Side-chain recognition between a minibinder and a SnoaL-like domain

The target, a SnoaL-like domain protein from Stappiaceae: MSTKYSKNLQTWLDMLEEGKDLSKLSAQIAQDCVFYSPVLHTPQKGQQLTTMYLYGASQVLGVNKSFKYIRILDCEENAVLEFETEIDGIIVNGIDMIHWNEEGLIDDFKVMLRPLKAMTIVQTKMAELLETIKTPAKISG

The starting binder, 72 residues long: SLWAGLSVEQAEEVLRYLMGALKQLREQGVEFSDEEIERMAREYAEHMQKQGVSYEVAKQKFLREWEEVKAQ

A model of the two together, with the target as the first chain:
């Protein structure tokens, strides 16, 4: 709030402060957005898929109400937001890497995590939450 | 559970986004068995019942929306 950020980044941060609102989340996401999970190999393509994964991630990462951004790099169309949270005694440290298109909509959202224990617990919790959402088939070369 | 802690309004909103996500997955080659869909429908209906909505009405709404996804 006291730090001036780009318009798009500020919109993202304001939405998070207001809590769960899928319509506000979805309204920021481009129809052709690609979501890159920290644990799934295959990117998730589409506005609705991205919305559902971000919704699920917010439930998992916010379970103990300890989620916070601890470092923000704001570069206009790109931002890297380092976060920290706690799940079952494991400190989860990661980044949200976001790109906005010319219309100010998110079209690329990547999540990366450390350490391995954090990736493991997030993978488990996300699978339990979204077990019915499958990854598209992929042909290995 | 995907539905845990949601009001009726919130759950109906999540249902809309879930159906859109399932449609996008089908377009990308993912198939869903009748058993998987039935389980999802029961979980939704059980949650809605706890919120005061008829179990059968909620379950049939889920299944009807799924049929619309398949028809697309």
């Amino acid at each position: 709030m006291s730090t001036k950020y780009s318009k798009n980044l500020q919109t993202w941060l304001d939405m998070l402060e207001e809590g769960k609102d899928l319509s506000k989340l979805s309204a920021q996401i481009a129809q052709d957005c690609v979501f890159y999970s920290p644990v799934l190999h295959t990117p998730q393509k589409g506005q609705q898929l991205t919305t559902m994964y971000l919704y699920g991630a917010s439930q998992v990462l916010g379970v103990n109400k300890s989620f916070k951004y601890i470092r923000i790099l704001d570069c206009e169309e790109n931002a890297v937001l380092e976060f920290e949270t706690e799940i079952d005694g494991i400190i989860v440290n990661g980044i949200d890497m976001i790109h906005w298109n010319e219309e100010g909509l998110i079209d690329d959202f990547k999540v990366m995590l450390r350490p391995l224990k954090a990736m493991t617990i997030v993978q488990t919790k996300m699978a339990e939450l979204l077990e019915t959402i499958k990854t598209p088939a992929k042909i290995s070369g | 559970s995907l539905w845990a802690g949601l009001s009726v309004e919130q759950a109906e909103e999540v249902l809309r986004y879930l159906m859109g996500a399932l449609k996008q997955l089908r377009e990308q080659g993912v198939e869903f068995s009748d058993e998987e869909i039935e389980r999802m429908a029961r979980e939704y209906a059980e949650h809605m019942q706890k919120q005061g909505v008829s179990y059968e009405v909620a379950k049939q709404k889920f299944l009807r929306e799924w049929e619309e996804v398949k028809a697309q």

The site centered on the target's helical residues Leu22, Leu49, Met52 and Tyr55, bordered by Lys45 to Gln48 and by Glu131 to Pro136. The binder laid its first helix across this largely nonpolar surface, while its second helix met the latter border. All structures and binding effects described here came from computation, not experiment.

1. With Glu13→Ile/Gln24→Leu/Gln28→Lys in its first helix, the binder was predicted to bind far less tightly. No reliable pose emerged. Gln24 had hydrogen-bonded to the backbone of target Gln48 and Leu49, Gln28 to that of Lys45, and Glu13 to that of Ser23. Isoleucine and leucine side chains cannot make such bonds, a plausible cost, although no swap was tested separately. The starting sequence remained the working design.

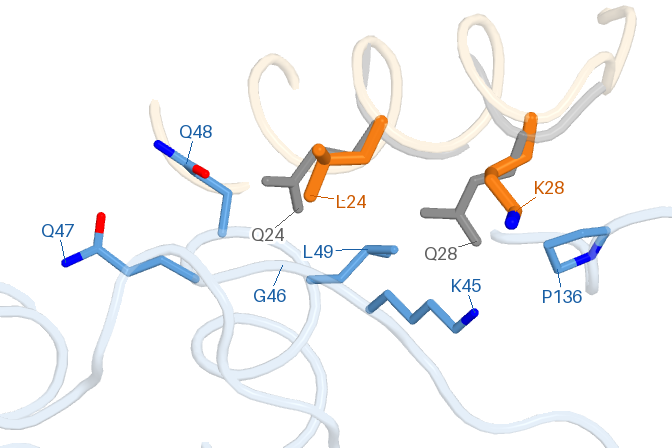
Gln24→Leu and Gln28→Lys on the earlier pose near target Lys45 to Leu49 and Pro136, with old side chains gray, new ones orange and target residues blue. Each close-up shows one of several predicted models, with close polar atoms joined by dashes; the text counts only contacts that most of the models share.

2. The Ala21→Leu candidate was expected to show much weaker binding than the working design. Ala21, midway along the first helix, had rested against target Leu49 and Met52; with leucine, the complex could not be modelled with confidence. A larger branched group presumably fitted poorly there, despite its matching hydrophobicity. Alanine stayed.

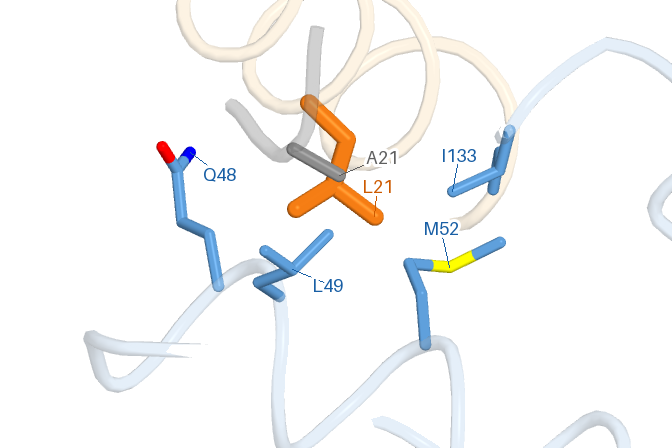
Ala21→Leu beside target Gln48, Leu49, Met52 and Ile133.

3. When Glu36→Ile was made in the second helix, predicted binding was poorer. Glu36 had formed a salt bridge with target Lys134, whereas isoleucine only grazed Thr132. Binder Ala4 gained a backbone hydrogen bond to target Gln59, but binder Gln28 lost its bond to Lys45. Removing the charge pair probably contributed, and the swap was dropped.

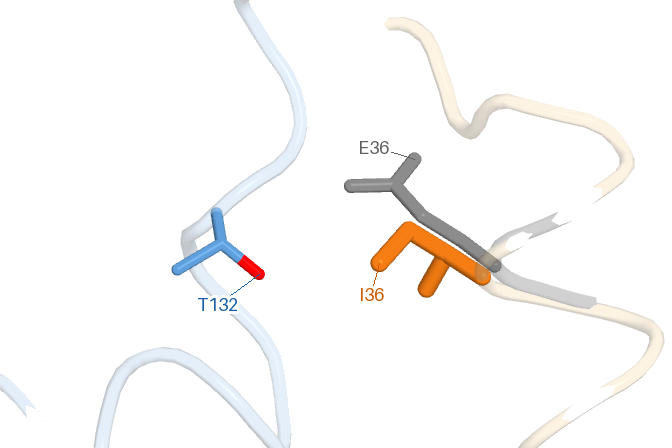
Glu36→Ile near target Thr132, with the old binder laid onto the new pose.

4. After Leu2→His/Ala4→Gly/Glu36→Arg, the computed affinity was far lower. No dependable pose was found. Leu2, in the opening loop, had covered target Met52 and Tyr55, while Ala4 had only skimmed Gln59. Histidine made that nonpolar contact more polar, glycine may have loosened the loop, and arginine put a positive charge where Glu36 had paired with target Lys134. Any could have mattered; none was kept.

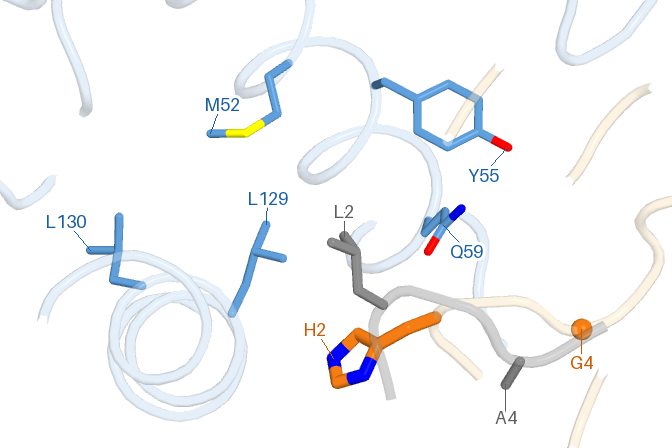
Leu2→His and Ala4→Gly near target Met52, Tyr55, Gln59, Leu129 and Leu130.

5. With Ser1→Thr, the modelled binder appeared to bind about as tightly as before. Serine had brushed target Leu129, and threonine brushed both Leu129 and Gln59. An extra methyl group at this loosely engaged chain end apparently added little, and serine was retained.

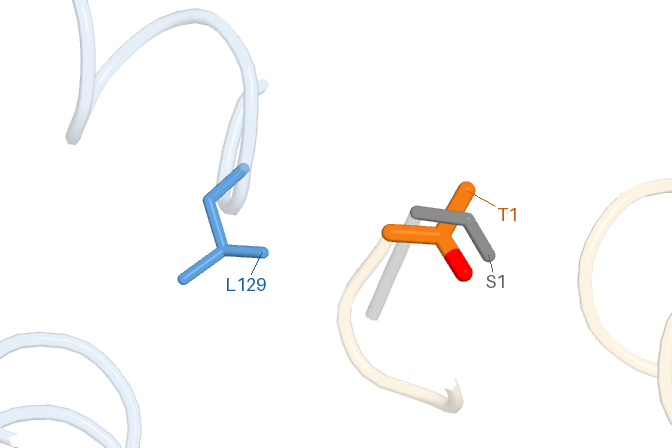
Ser1→Thr beside target Leu129.

6. The Leu2→Phe/Ala4→Arg/Leu25→Gln candidate was predicted to show weaker binding than the working design. Phe2 kept the contacts with target Met52 and Tyr55, reached Ile133 and made a backbone hydrogen bond to Tyr55; the backbone of Arg4 bonded to Gln59. Gln25, in the first helix, stayed against target Leu49 and Ile133 and added a bond to the Lys134 backbone. These gains did not explain the decline, and the candidate was set aside.

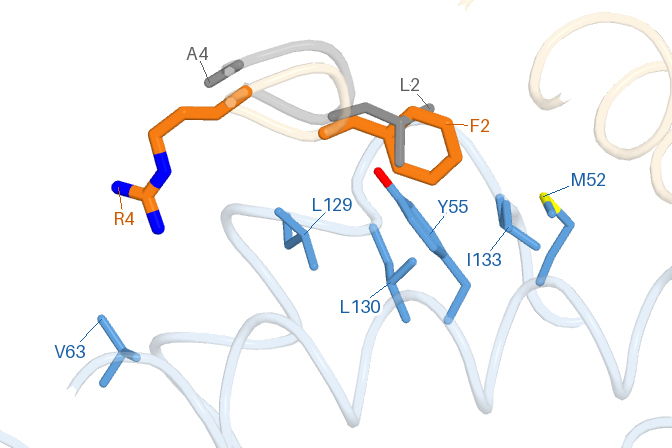
Leu2→Phe and Ala4→Arg among target Met52, Tyr55, Leu129, Leu130 and Ile133.

7. When Leu6→Met/Gln28→Ile/Val30→Phe was introduced, the predicted binding was much poorer. The pose became uncertain. Leu6 had been peripheral, but Gln28 had hydrogen-bonded to the backbone of target Lys45, which isoleucine could not do. Val30, in the loop after the first helix, had lain against target Lys134 and Pro136, where a ring may have been awkward. The working design stood.

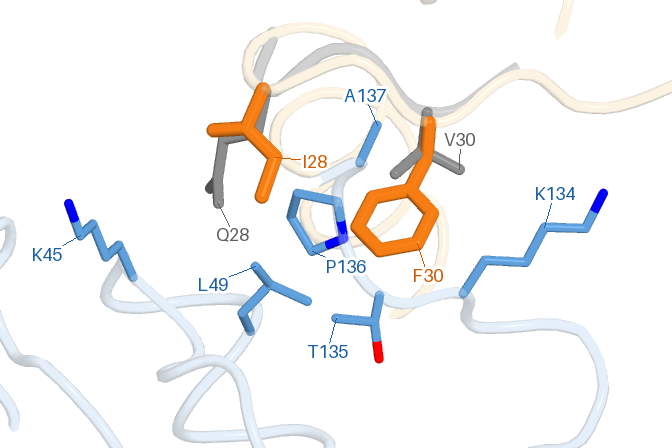
Gln28→Ile and Val30→Phe on the earlier pose, near target Lys45, Leu49, Lys134 and Pro136.

8. After Gly20→Thr/Ala21→Tyr/Val30→His, the expected affinity was lower. Thr20 leaned on target Gln48, and Tyr21 reached beyond Leu49 and Met52 to Tyr53, Leu130 and Thr132, hydrogen-bonding to Tyr53 and Thr132. However, the pose shifted, His30 found no lasting partner, and binder Gln24 lost its bonds to the target's Gln48 side chain and Leu49 backbone. The ring seemed to be accommodated at the expense of existing contacts. The swaps were discarded.

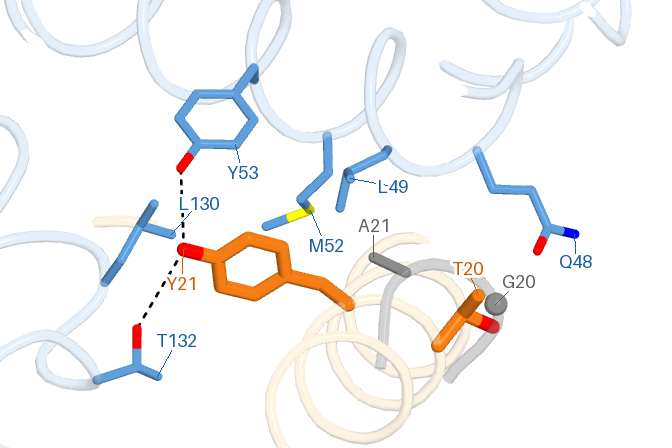
Ala21→Tyr and Gly20→Thr among target Gln48, Leu49, Met52, Tyr53, Leu130 and Thr132.

9. With Leu18→Phe/Ala21→Thr/Gln28→Asn, all in the first helix, the binder was computed to bind less tightly. Phe18, like leucine, only skimmed target Met52. Thr21 hydrogen-bonded to target Gln48 and met Met52 and Ile133, but gave up Leu49. Asn28, one methylene shorter than glutamine, lost hold of target Lys45 and Pro136. New backbone bonds from the opening loop to target Gln59 apparently did not compensate, and nothing was carried forward.

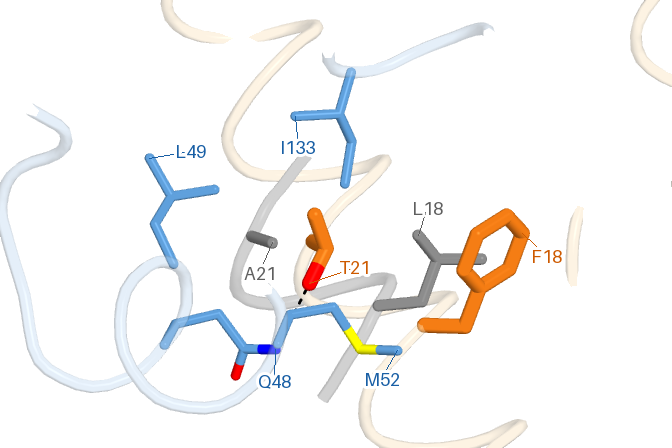
Ala21→Thr and Leu18→Phe beside target Gln48, Leu49, Met52 and Ile133.

10. The Ser1→Asn/Ala21→Phe/Gln24→Asn candidate was expected to bind more weakly than the working design. The Asn1 backbone bonded to target Gln59, and Phe21 reached Tyr53, Leu130 and Thr132, much as tyrosine had. Asn24 still touched target Leu49 but made none of glutamine's hydrogen bonds, and binder Gln28 lost its bond to Lys45. Broader nonpolar contact seemed a poor trade for these polar anchors, so the candidate was dropped.

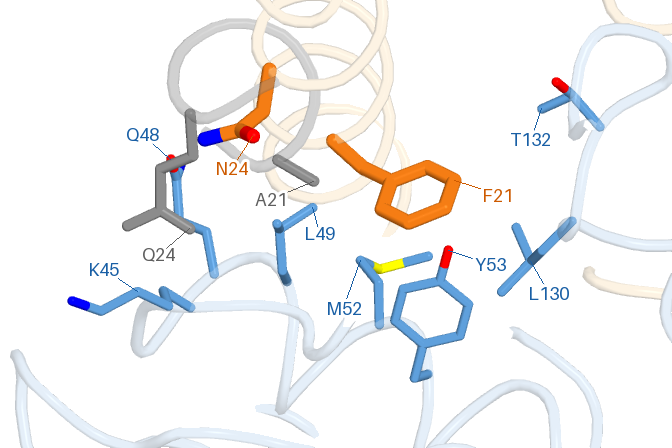
Ala21→Phe and Gln24→Asn near target Lys45, Gln48, Leu49, Met52, Tyr53, Leu130 and Thr132.

11. When Tyr17→His/Leu22→Met/Gln24→Glu was made in the first helix, modelled binding was far poorer. No trustworthy pose remained to explain why. Tyr17 had spanned target Leu22, Ser26, Thr51 and Met52, and Gln24 had held the backbone at Gln48 and Leu49. The binder's own Leu22 had made no persistent target contact, so any effect of methionine may have been indirect. The combination was not adopted.

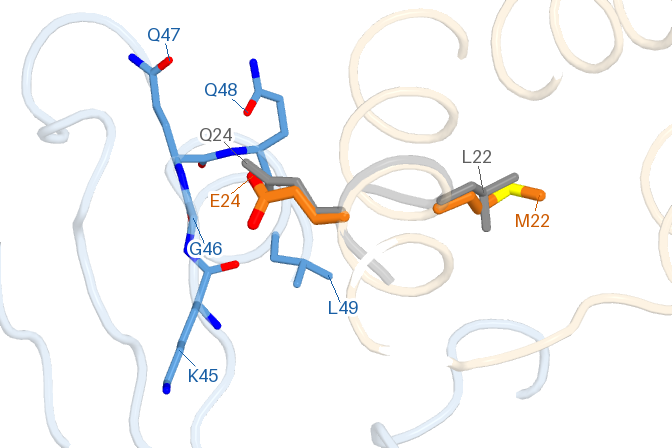
Gln24→Glu and Leu22→Met on the earlier pose, near target Lys45 to Leu49.

12. After Tyr17→His alone, the predicted affinity was higher. Histidine kept the contact with target Leu22 and hydrogen-bonded to Gln48, whose side chain was no longer bonded to binder Gln24. Binder Ala21 also settled against Gln48, and binder Glu13 gained a bond to target Ser23. A compact polar ring seemed to suit this boundary between nonpolar and polar surface, so histidine by itself could not account for the previous candidate's loss. This became the working design.

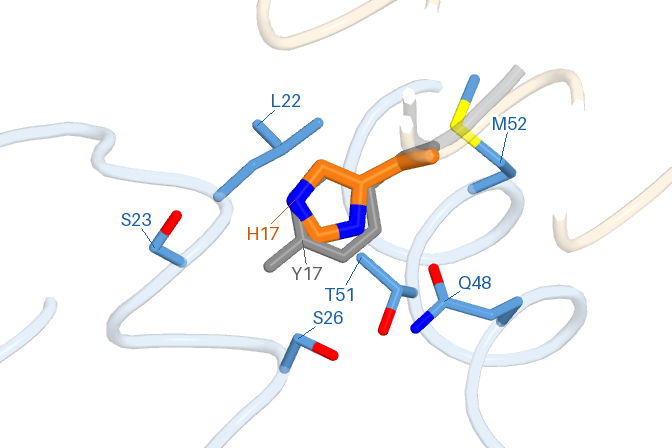
Tyr17→His among target Leu22, Ser23, Ser26, Gln48, Thr51 and Met52.

13. With Gln24→Glu/Leu25→Lys/Val30→Glu added, the binder was predicted to bind more tightly. Glu24 extended glutamine's backbone hydrogen bonds at target Gln48 and Leu49 to include Gln47. These residues begin a helix, where exposed backbone NH groups generally welcome a carboxylate. Lys25 lay along target Leu49 and Ile133, presumably using its hydrocarbon stem, while Glu30 merely brushed Thr135. Binder Glu13 also gained a bond to the backbone of target Leu22. Credit could not be divided among the swaps, and all entered the working design.

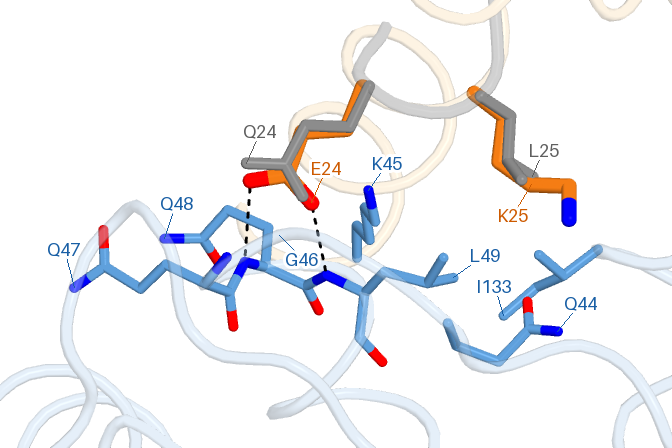
Gln24→Glu and Leu25→Lys near target Gly46, Gln47, Gln48, Leu49 and Ile133.

14. The Ala4→Gly/His17→Asn/Glu30→Val candidate showed weaker computed binding than the new working design. Gly4 remained peripheral, and Val30 rested on target Thr135. Asn17 touched target Leu22, Gln48, Thr51 and Met52 but lacked histidine's hydrogen bond to Gln48, and binder Glu13 lost its bond to the Leu22 backbone. Those losses offered a plausible explanation, though not an isolated one. The swaps were not kept.

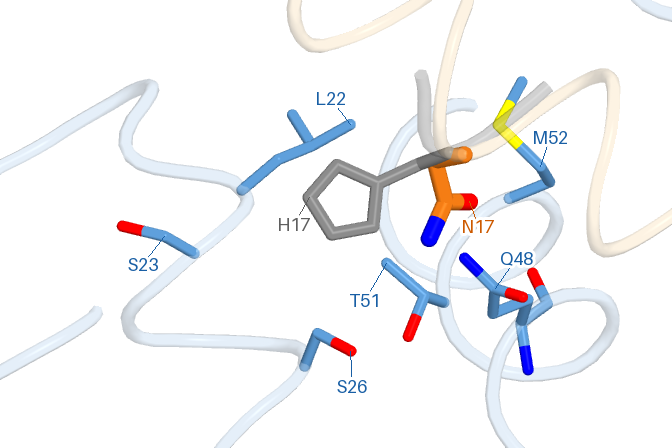
His17→Asn among target Leu22, Ser23, Ser26, Gln48, Thr51 and Met52.

15. When Glu31→Thr was made in the loop after the first helix, expected binding was comparable. Neither residue held a steady contact with the target in this setting. Binder Arg39 and Glu43 gained hydrogen bonds to target Glu131 and Thr132, respectively, without evident benefit. Glutamate stayed.

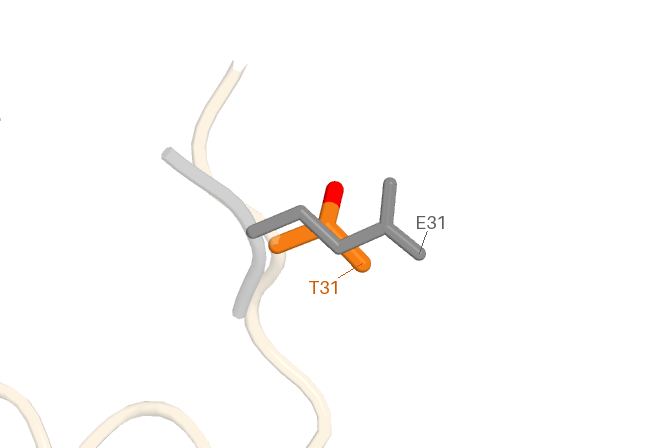
Glu31→Thr, with no target residue close enough to be drawn.

16. After Ala21→Lys, the predicted affinity was much lower. The binder could no longer be placed reliably. Alanine had nestled among target Gln48, Leu49 and Met52, where a long, charged side chain would presumably be hard to bury. The working design was unchanged.

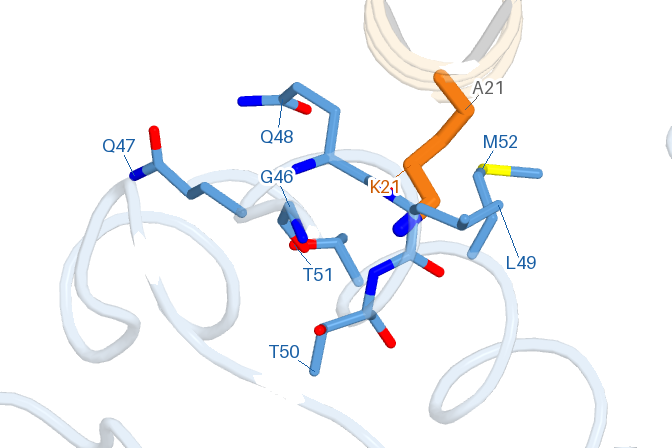
Ala21→Lys on the earlier pose, beside target Gln48, Leu49, Thr51 and Met52.

The best design was candidate 13, carrying Tyr17→His/Gln24→Glu/Leu25→Lys/Val30→Glu. Its interface was modelled with confidence, and its predicted binding was far better than that of the starting binder.

The final sequence: SLWAGLSVEQAEEVLRHLMGALKEKREQGEEFSDEEIERMAREYAEHMQKQGVSYEVAKQKFLREWEEVKAQ

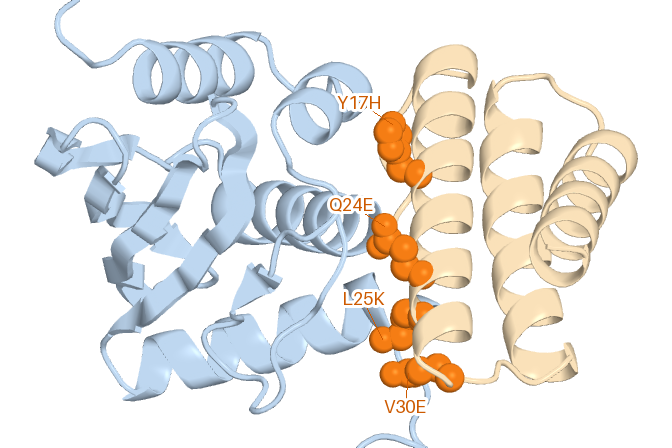
The whole final complex, with the target pale blue, the binder pale orange and side chains that differ from the start as orange spheres.

The predictions favored a nonpolar center held by well-placed polar side chains. Binder Leu2, Val14 and Leu18 covered the target's Leu22, Met52, Tyr55 and Ile133, and binder Met40 met Thr132. Position 21 was best left as alanine: leucine and lysine each cost heavily, and candidates with threonine or an aromatic ring also fell behind, even when they gained contacts.

Around that center, the models preferred histidine at binder position 17 to bond with target Gln48, and, as a set, glutamate at 24 for the Gln47 to Leu49 backbone, lysine at 25 along Leu49 and Ile133, and glutamate at 30. Binder Glu13 held the target backbone at Leu22 and Ser23 despite the like charge of Asp21, and Gln28 held that of Lys45. The predictions argued against enlarging position 21, against replacing Glu36 with isoleucine and, from combined swaps only, against shorter or nonpolar side chains at 24 and 28.